Biochemist: The target is a thermonuclease family protein from Alphaproteobacteria: MASPAAAFELCSSSKRHTCVVDGDTVWIQGEKIRLADIDTPETEARCERERVGAAAAADRLAELLGPGAFEIKRGDPLDGRLVDRHGRTLAVIEIDGVSVGAMLVEEGLARQWTGRRQSWCD

The starting antibody Fv, numbered sequentially along each chain, is: VH: QVQLQQSGPRLVRPSQTLSLTCAISGDSITNTDALWSWIRQSPSRGLEWLGRTYYNGRWYNDYAVSVKSRITVNPDTSRNQFTLQLNSVTPEDTALYYCARVDTSGDIIYFAYWGQGTLVTVSS VL: QSALTQPASVSGSPGQSITISCTGTSSNIGGYDEISWYQQHPDKAPKVLLYDVSKRASGVSSRFSGSKSGNTASLTISGLQAEDQADYHCSSVAGNTEVVFGGGTKLTVL

Structure prediction before any mutation:
């Protein structure tokens, strides 16, 4: 039985080079990247539904990126800006031309980004 | 513990360049989860965000539209500090200048750490 | 001229509640939830009270609460105390990278 390709780890205080922060935020080779096309639940959750959703989204993102067969398309697809207000690189990450963000939305782990954060605790 | 210590001249002549330095202890200026900012305060304008520098794989700057043609904020990684330069000053630039740090690790933006402030007077 | 409009001053008596408004536009308060409030005592740097509209910073009393409706954010201080006498500033993200502040409100406790 072949071992699965190594997955991205979740970030820790000592590992901030290549790791997943949450379902829409990842470090890749020392660059902090925000997936520009989606929003996911936050790990500092306001309710239990958000907390469980945050863990699921983060784990799934790490799983999708683990094989390393992805392409980083830097820039917000809507307006071309390169960084967000938090200083993160805006990008869409694709596997075989399909957005990883779109995959998370299809699986119910993310929502399409609308320009502002929306509650996960309604 | 993060601390910000400001230095620089308190009197600048009109048309000259205002230069201030903010030294950082308890954090690295290359911390990708930090935005290194300058804010000023005057009786007529209140608090006014001027701009920032930050590192994420490369260095970035963002400046307020009101000063964008005159401002530069530069990191100095060897001294773990950042500077404000404001060119072509007028008496309207007289203000109490603060450096400040934003921690972005929690997807939040507010100025949690402030320098002690430097009152800069622009006068002949 | 400040991008966000606050009353220049407000006053209240110990034990009362007061509200300070901060009005902007759809390009800042109306369009973003990164809205913060700062308390500033004389000769001190500002200290954050609230962020993200209504979340209290560590160690901030539950007497401080925040809300937003449309283009206006509000800071409410309940159970007013003498130590609350200070200047209060609001801030908002504006567009992608800018941060804007209100003109400040002087609170007097009578």
């Amino acid at each position: 039985m072949a071992s699965p390709a190594a997955a991205f780890e979740l970030c820790s205080s000592s590992k901030r080079h290549t790791c997943v922060v949450d379902g829409d935020t990842v470090w890749i080779q020392g660059e902090k990247i925000r997936l520009a096309d989606i929003d996911t639940p936050e790990t500092e959750a306001r309710c239990e539904r958000e907390r469980v959703g945050a863990a699921a989204a983060a784990d799934r993102l790490a799983e999708l990126l683990g094989p390393g067969a992805f392409e980083i398309k830097r820039g917000d697809p809507l307006d071309g800006r390169l960084v967000d207000r938090h200083g993160r690189t805006l990008a869409v990450i694709e596997i075989d031309g399909v957005s990883v963000g779109a995959m998370l939305v299809e699986e119910g782990l993310a929502r399409q980004w609308t320009g502002r954060r929306q509650s996960w605790c309604d | 513990q993060v601390q910000l210590q400001q230095s620089g001249p308190r009197l600048v002549r009109p048309s000259q360049t205002l230069s201030l330095t903010c030294a950082i202890s308890g954090d690295s200026i290359t911390n990708t989860d930090a935005l290194w900012s300058w804010i000023r305060q005057s009786p007529s304008r209140g608090l006014e965000w001027l701009g920032r520098t930050y590192y994420n794989g490369r260095w970035y700057n963002d400046y307020a539209v009101s000063v964008k043609s005159r401002i530069t904020v530069n990191p100095d990684t060897s001294r773990n500090q950042f500077t404000l330069q404001l060119n072509s000053v007028t008496p309207e630039d007289t203000a109490l200048y603060y450096c400040a740090r934003v921690d972005t690790s929690g997807d939040i933006i507010y100025f949690a750490y402030w320098g002690q402030g430097t009152l800069v007077t622009v006068s002949s | 001229q400040s991008a966000l409009t606050q009353p220049a001053s407000v006053s209240g008596s110990p034990g009362q509640s007061i509200t300070i408004s901060c009005t902007g536009t759809s390009s800042n308060i109306g369009g973003y939830d990164e809205i913060s409030w700062y308390q500033q005592h004389p000769d001190k740097a500002p200290k954050v009270l609230l962020y993200d509209v209504s979340k209290r910073a560590s160690g901030v009393s539950s007497r401080f609460s925040g809300s937003k409706s449309g283009n206006t954010a509000s800071l409410t201080i309940s159970g007013l105390q003498a130590e609350d006498q200070a200047d209060y500033h609001c801030s908002s993200v504006a567009g992608n990278t800018e941060v804007v502040f209100g003109g400040g409100t002087k609170l007097t406790v009578l």

Structural biologist: Every structure and every effect on binding here is computed, not measured.

Biochemist: Does the first step, heavy Ala34Tyr/light Glu34Asp, strengthen binding to the target?

Structural biologist: No, predicted binding gets far weaker. Light Glu34, in CDR-L1, starts with a salt bridge to target Arg85, while heavy Ala34, in CDR-H1, has no stable contact. The variant cannot be placed reliably. The shorter aspartate may not reach, or the tyrosine may crowd its loop, but the effects can't be separated.

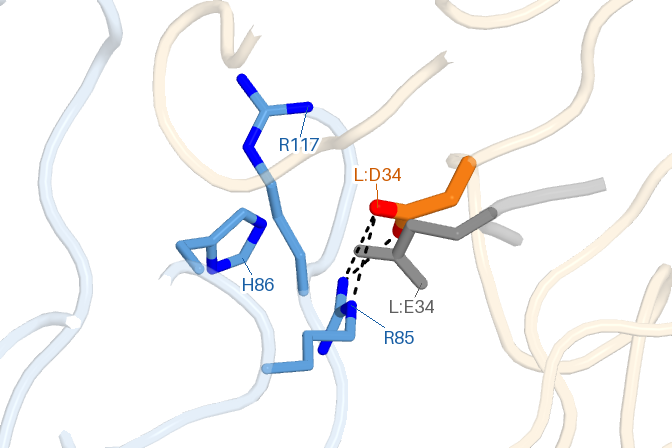
Light Glu34Asp beside target Arg85 and His86, with the old side chain gray, the new one orange and target residues blue. In every panel, a dashed line is a polar contact in that particular model; the text goes by what most predictions agree on, which may be fewer bonds.

Biochemist: Tell me whether heavy Arg52Met/Tyr54His leaves binding better or worse than the running best.

Structural biologist: Far worse, by prediction. In the starting CDR-H2, Arg52 hydrogen-bonds to the backbone of target Arg85, and Tyr54 rests against target Gly87. Methionine cannot donate that bond and histidine offers a smaller ring. Either could matter, but no dependable complex emerges to inspect.

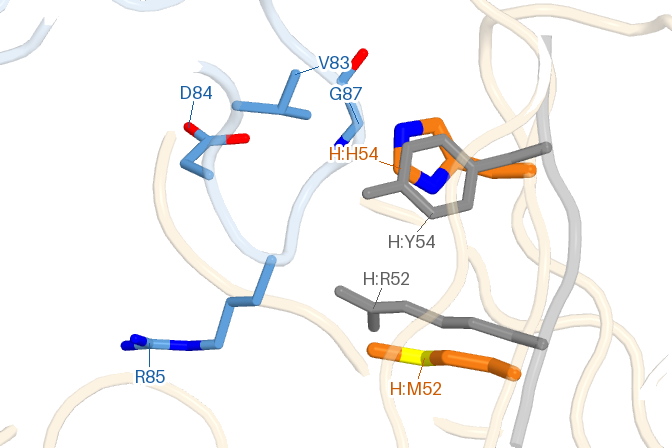
Heavy Arg52Met/Tyr54His near target Val83, Arg85 and Gly87.

Biochemist: Say whether heavy Tyr54Phe/Asn56Glu raises binding.

Structural biologist: It doesn't; it lowers modelled binding sharply. Heavy Asn56, also in CDR-H2, hydrogen-bonds to target Thr89 and the backbone of target Lys32 and Gly87. Glutamate is longer, charged and lacks the amide donor, so it probably fits that network poorly. The variant's placement is uncertain, though, and losing the tyrosine hydroxyl may contribute.

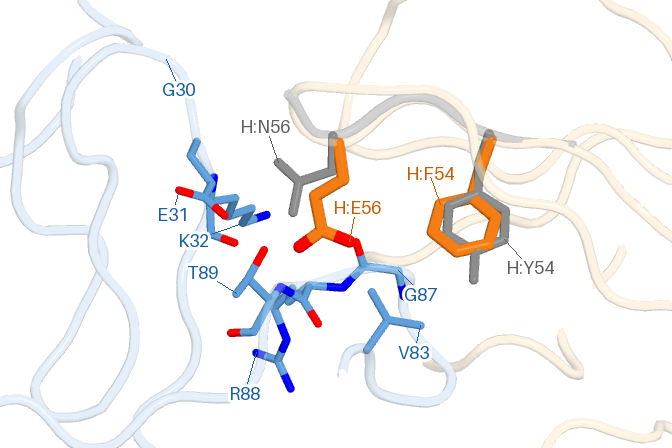
Heavy Tyr54Phe/Asn56Glu overlaid on the earlier pose, near target Lys32, Gly87 and Thr89.

Biochemist: Does heavy Tyr110Ala strengthen binding?

Structural biologist: No, predicted binding stays about the same. Neither residue at this CDR-H3 position holds a contact with the target, which may be why the ring is dispensable. Elsewhere, light Glu34 gains a hydrogen bond to target His86, and heavy Ile109 loses its packing against target Arg85. The edit isn't kept.

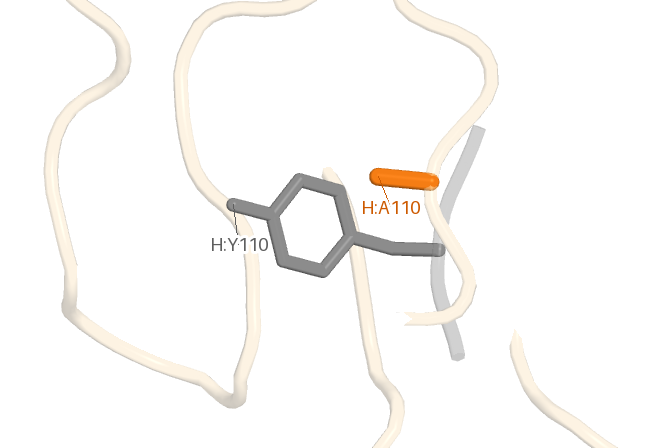
Heavy Tyr110Ala, with no target residue near enough to draw.

Biochemist: Is binding better or worse with heavy Asp107Gly/light Glu34Arg?

Structural biologist: Much worse, as computed. Heavy Asp107, in CDR-H3, originally forms a salt bridge with target Arg88, as light Glu34 does with target Arg85. The edits remove both acids and put a positive charge where one faced an arginine. That plausibly spoils the charge match, although no trustworthy pose results and neither edit can be singled out.

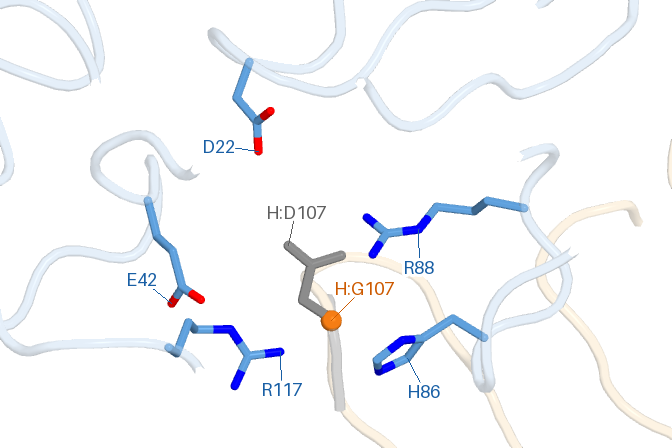
Heavy Asp107Gly overlaid on the earlier pose, near target Asp22, Glu42, His86 and Arg88.

Biochemist: Say whether heavy Arg52Asn raises binding.

Structural biologist: It doesn't; predicted binding falls steeply, and the antibody has no convincing position on the target. Asparagine may be too short to replace arginine's hydrogen bond to the target Arg85 backbone. Together with the methionine variant, this suggests that both reach and polarity matter here.

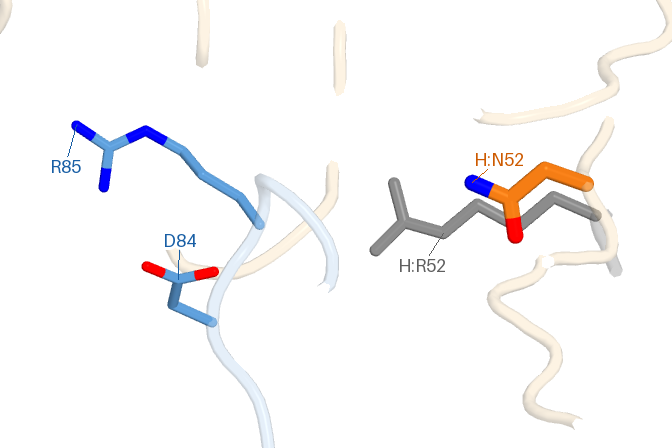
Heavy Arg52Asn near target Asp84 and Arg85.

Biochemist: Does heavy Gly106Asn strengthen binding?

Structural biologist: No, modelled binding is essentially unchanged. This CDR-H3 glycine has no lasting contact, and asparagine only grazes target Glu44. The starting design remains the running best.

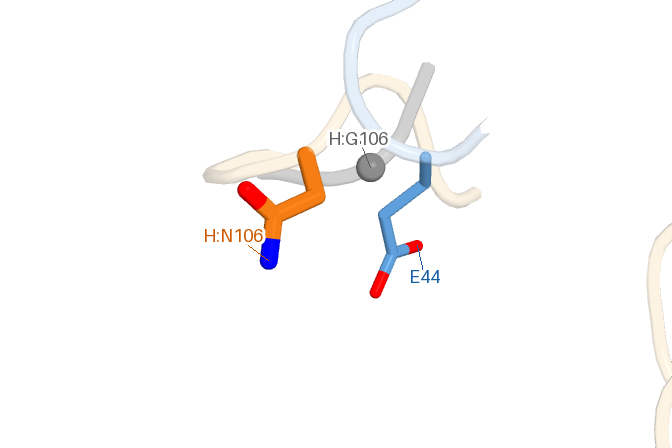
Heavy Gly106Asn near target Glu44.

Biochemist: Tell me whether heavy Leu35Gln/Gly106Asn leaves binding better or worse.

Structural biologist: Better, by prediction, and both edits enter the running best. Heavy residue 35, in CDR-H1, only brushes target Arg85, His86 and Gly87 before and after, and heavy Asn106 holds no contact. Since Gly106Asn alone is neutral, glutamine probably contributes, by itself or in combination, perhaps because an amide suits these polar surroundings. Light Glu34 gains its hydrogen bond to target His86, but that also appears with heavy Tyr110Ala without benefit, so the contacts don't fully explain the gain.

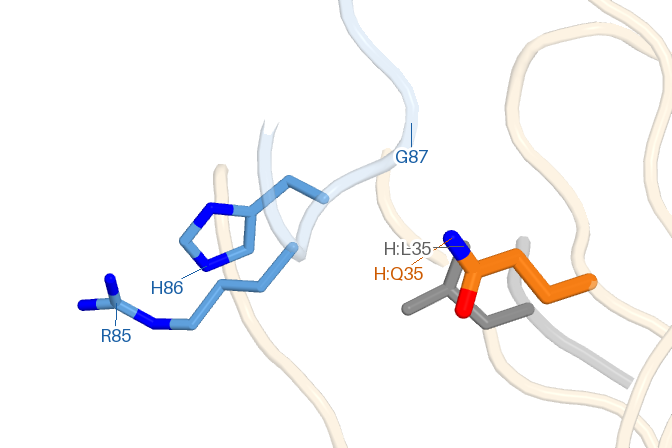
Heavy Leu35Gln beside target Arg85, His86 and Gly87.

Biochemist: Say whether light Asn28Asp raises binding.

Structural biologist: It doesn't; computed binding is flat. Neither side chain at this CDR-L1 position engages the target. Heavy Gln35 picks up a hydrogen bond to the target Arg85 backbone, without evident benefit, and the edit is dropped.

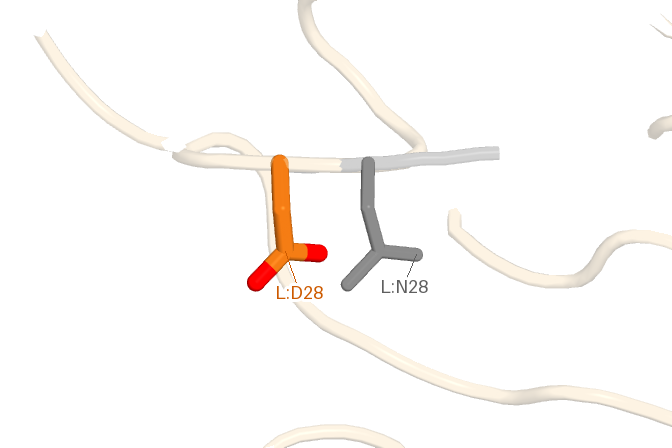
Light Asn28Asp, with no target residue close enough to show.

Biochemist: Does light Tyr32Glu strengthen binding?

Structural biologist: Yes, it greatly strengthens predicted binding and joins the running best. The CDR-L1 tyrosine lies against target Arg85, whereas glutamate forms a salt bridge with it, alongside light Glu34. Light Gly95 also gains a backbone hydrogen bond to that arginine, heavy Gln35 bonds to the arginine's backbone, and light Glu34 packs against target His86. The likely lesson is that this positive side chain is better held by complementary charge than by a ring.

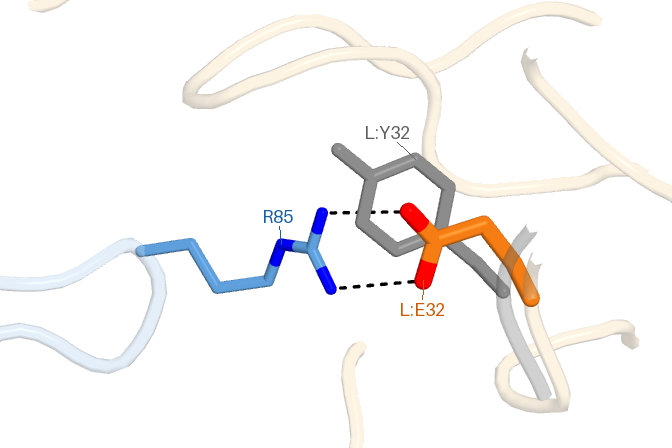
Light Tyr32Glu beside target Arg85.

Biochemist: Tell me whether heavy Tyr54Trp binds better or worse than that running best.

Structural biologist: Worse, as modelled. Tryptophan keeps tyrosine's contact with target Gly87, hydrogen-bonds to its backbone and reaches target Val83, while heavy Ile109 gains packing against target Arg85. These added contacts don't explain the decline. The larger ring may simply be harder to accommodate.

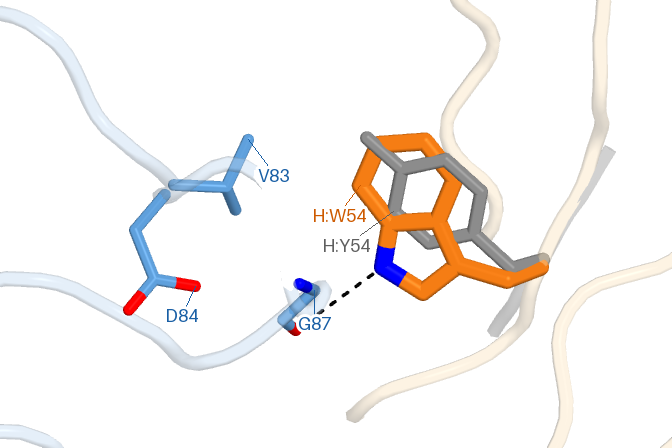
Heavy Tyr54Trp near target Val83, Asp84 and Gly87.

Biochemist: Say whether heavy Thr32Asn raises binding.

Structural biologist: It doesn't; it lowers predicted binding a great deal. The CDR-H1 threonine sits against target Trp27. Asparagine does too, and adds a hydrogen bond to the target Gly30 backbone, so no lost contact accounts for the result. Threonine's methyl group may suit the aromatic surface better than a polar amide does.

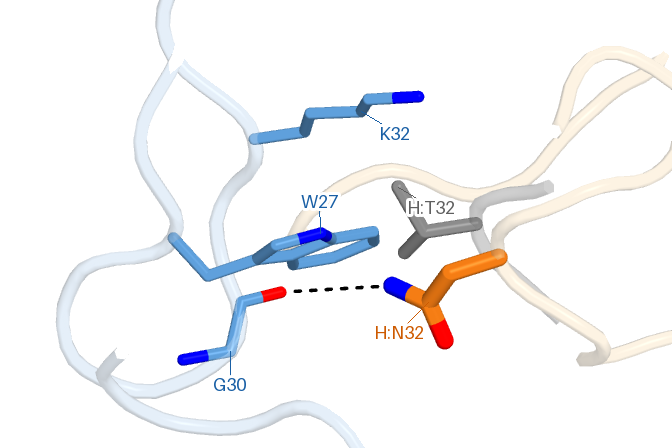
Heavy Thr32Asn near target Trp27, Gly30 and Lys32.

Biochemist: Does light Glu34Ser strengthen binding?

Structural biologist: No, binding is expected to get much weaker. Glutamate bridges to target Arg85 and both hydrogen-bonds to and packs against target His86, whereas serine merely skims the arginine. The salt bridge from light Lys55 to target Glu44 also goes, and added packing by heavy Ile109 doesn't compensate. This single edit suggests that the position needs glutamate's charge and reach, consistent with the earlier aspartate and arginine variants.

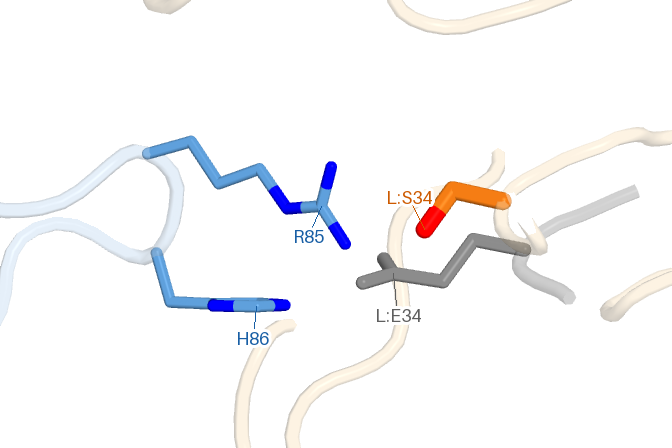
Light Glu34Ser beside target Arg85 and His86.

Biochemist: Is binding better or worse with heavy Thr32Ser?

Structural biologist: Worse, in the prediction. Serine still touches target Trp27 and keeps a hydroxyl, but like asparagine it lacks threonine's methyl branch. Both results suggest that the branch improves the fit or steadies the loop.

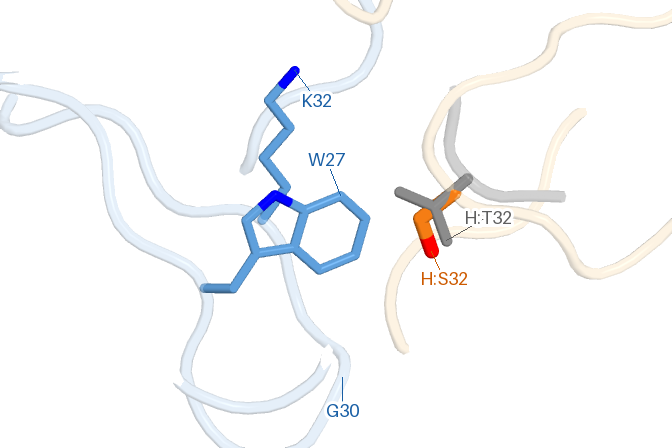
Heavy Thr32Ser near target Trp27, Gly30 and Lys32.

Biochemist: Say whether heavy Gln35Ile raises binding.

Structural biologist: It doesn't; it lowers computed binding. Isoleucine trades glutamine's hydrogen bond to the target Arg85 backbone for packing against target His86. Heavy Arg52 and light Asn96 gain hydrogen bonds to target Arg85, but light Lys55 loses its bridge to target Glu44. With the leucine and isoleucine designs each trailing a glutamine design, the site seems to prefer a polar side chain.

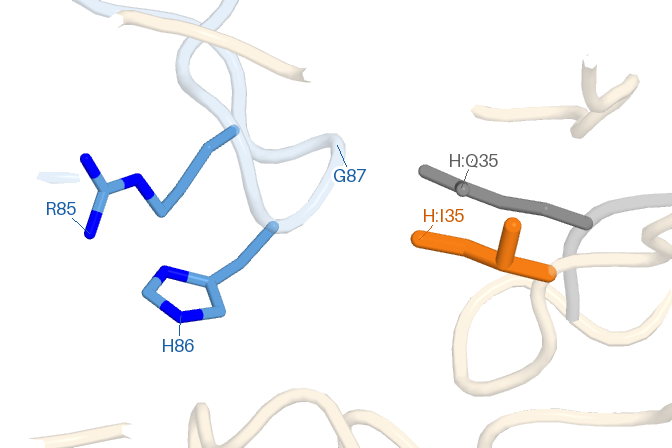
Heavy Gln35Ile beside target Arg85, His86 and Gly87.

Biochemist: Does light Glu32Ile/Asn96Ser strengthen binding?

Structural biologist: No, predicted binding gets far weaker. Isoleucine gives up the salt bridge to target Arg85. In CDR-L3, Asn96 hydrogen-bonds to and lies against target Arg81, while serine makes only glancing contact with these arginines. Light Glu34 also lets go of target His86, and light Lys55 of target Glu44. Losing polar partners is a plausible cause, but each edit's share is unknown.

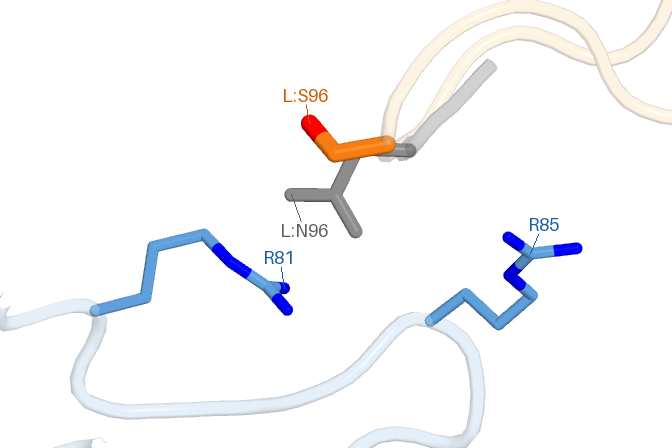
Light Asn96Ser near target Arg81 and Arg85.

Biochemist: Tell me whether heavy Tyr60Met/light Gly95Ser leaves binding better or worse.

Structural biologist: Far worse, as modelled. Heavy Tyr60, in CDR-H2, packs against target Val83, which methionine hardly reaches. Light Gly95, in CDR-L3, makes a backbone hydrogen bond to target Arg85 that serine loses, perhaps because it needs glycine's flexibility. Contacts shift elsewhere too: heavy Asp33 parts from target Trp27 and Lys32, and gains such as a hydrogen bond from heavy Asn106 to target Glu44 don't make up the loss. Either edit could be responsible.

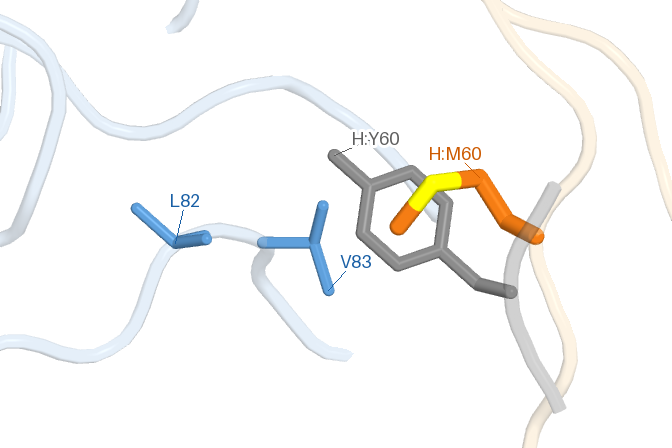
Heavy Tyr60Met near target Leu82 and Val83.

Biochemist: Which design is best overall?

Structural biologist: The one carrying heavy Leu35Gln/Gly106Asn and light Tyr32Glu. It is predicted to bind far better than the start, with moderate confidence in its modelled interface. Its sequence is: VH: QVQLQQSGPRLVRPSQTLSLTCAISGDSITNTDAQWSWIRQSPSRGLEWLGRTYYNGRWYNDYAVSVKSRITVNPDTSRNQFTLQLNSVTPEDTALYYCARVDTSNDIIYFAYWGQGTLVTVSS VL: QSALTQPASVSGSPGQSITISCTGTSSNIGGEDEISWYQQHPDKAPKVLLYDVSKRASGVSSRFSGSKSGNTASLTISGLQAEDQADYHCSSVAGNTEVVFGGGTKLTVL

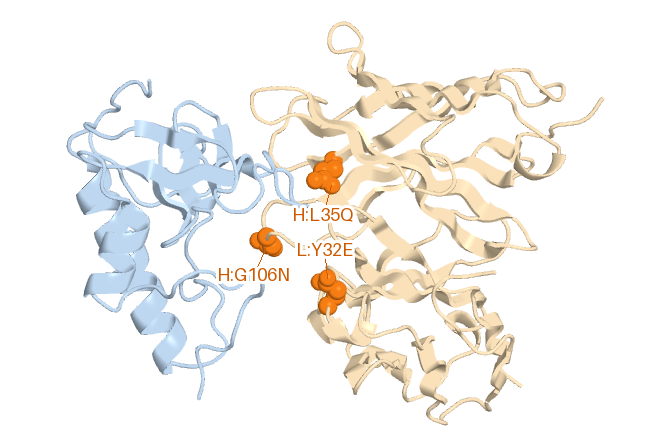
The whole final complex, with the target pale blue, the binder pale orange and the side chains that differ from the start as orange spheres.

Biochemist: What does this target want from a binder?

Structural biologist: The predictions favor acidic and polar partners for the arginine-rich stretch from target Arg81 to Arg88. Target Arg85 is central, with glutamates at light 32 and 34 pairing with its charge, light Gly95 offering a backbone hydrogen bond and heavy Gln35 meeting its backbone. On either side, heavy Asp107 bridges to target Arg88 and Lys32, and light Asn96 bonds to target Arg81. Heavy Asp33 and light Lys55 supply further salt bridges, though neither is varied.

Around that core, they favor threonine at heavy 32 against target Trp27, tyrosines at heavy 54 and 60 against target Gly87 and Val83, and asparagine at heavy 56 for the target's backbone. Heavy Arg52 looks worth retaining, although its hydrogen bond is not a steady feature of the final interface. Support for heavy 56, 60 and 107 and light 95 and 96 comes only from paired edits.

The predictions argue against removing or reversing the acids around target Arg85, putting a hydrophobic residue at heavy 35, enlarging heavy 54 or giving up the branch at heavy 32. An extra contact alone is no assurance of better predicted binding.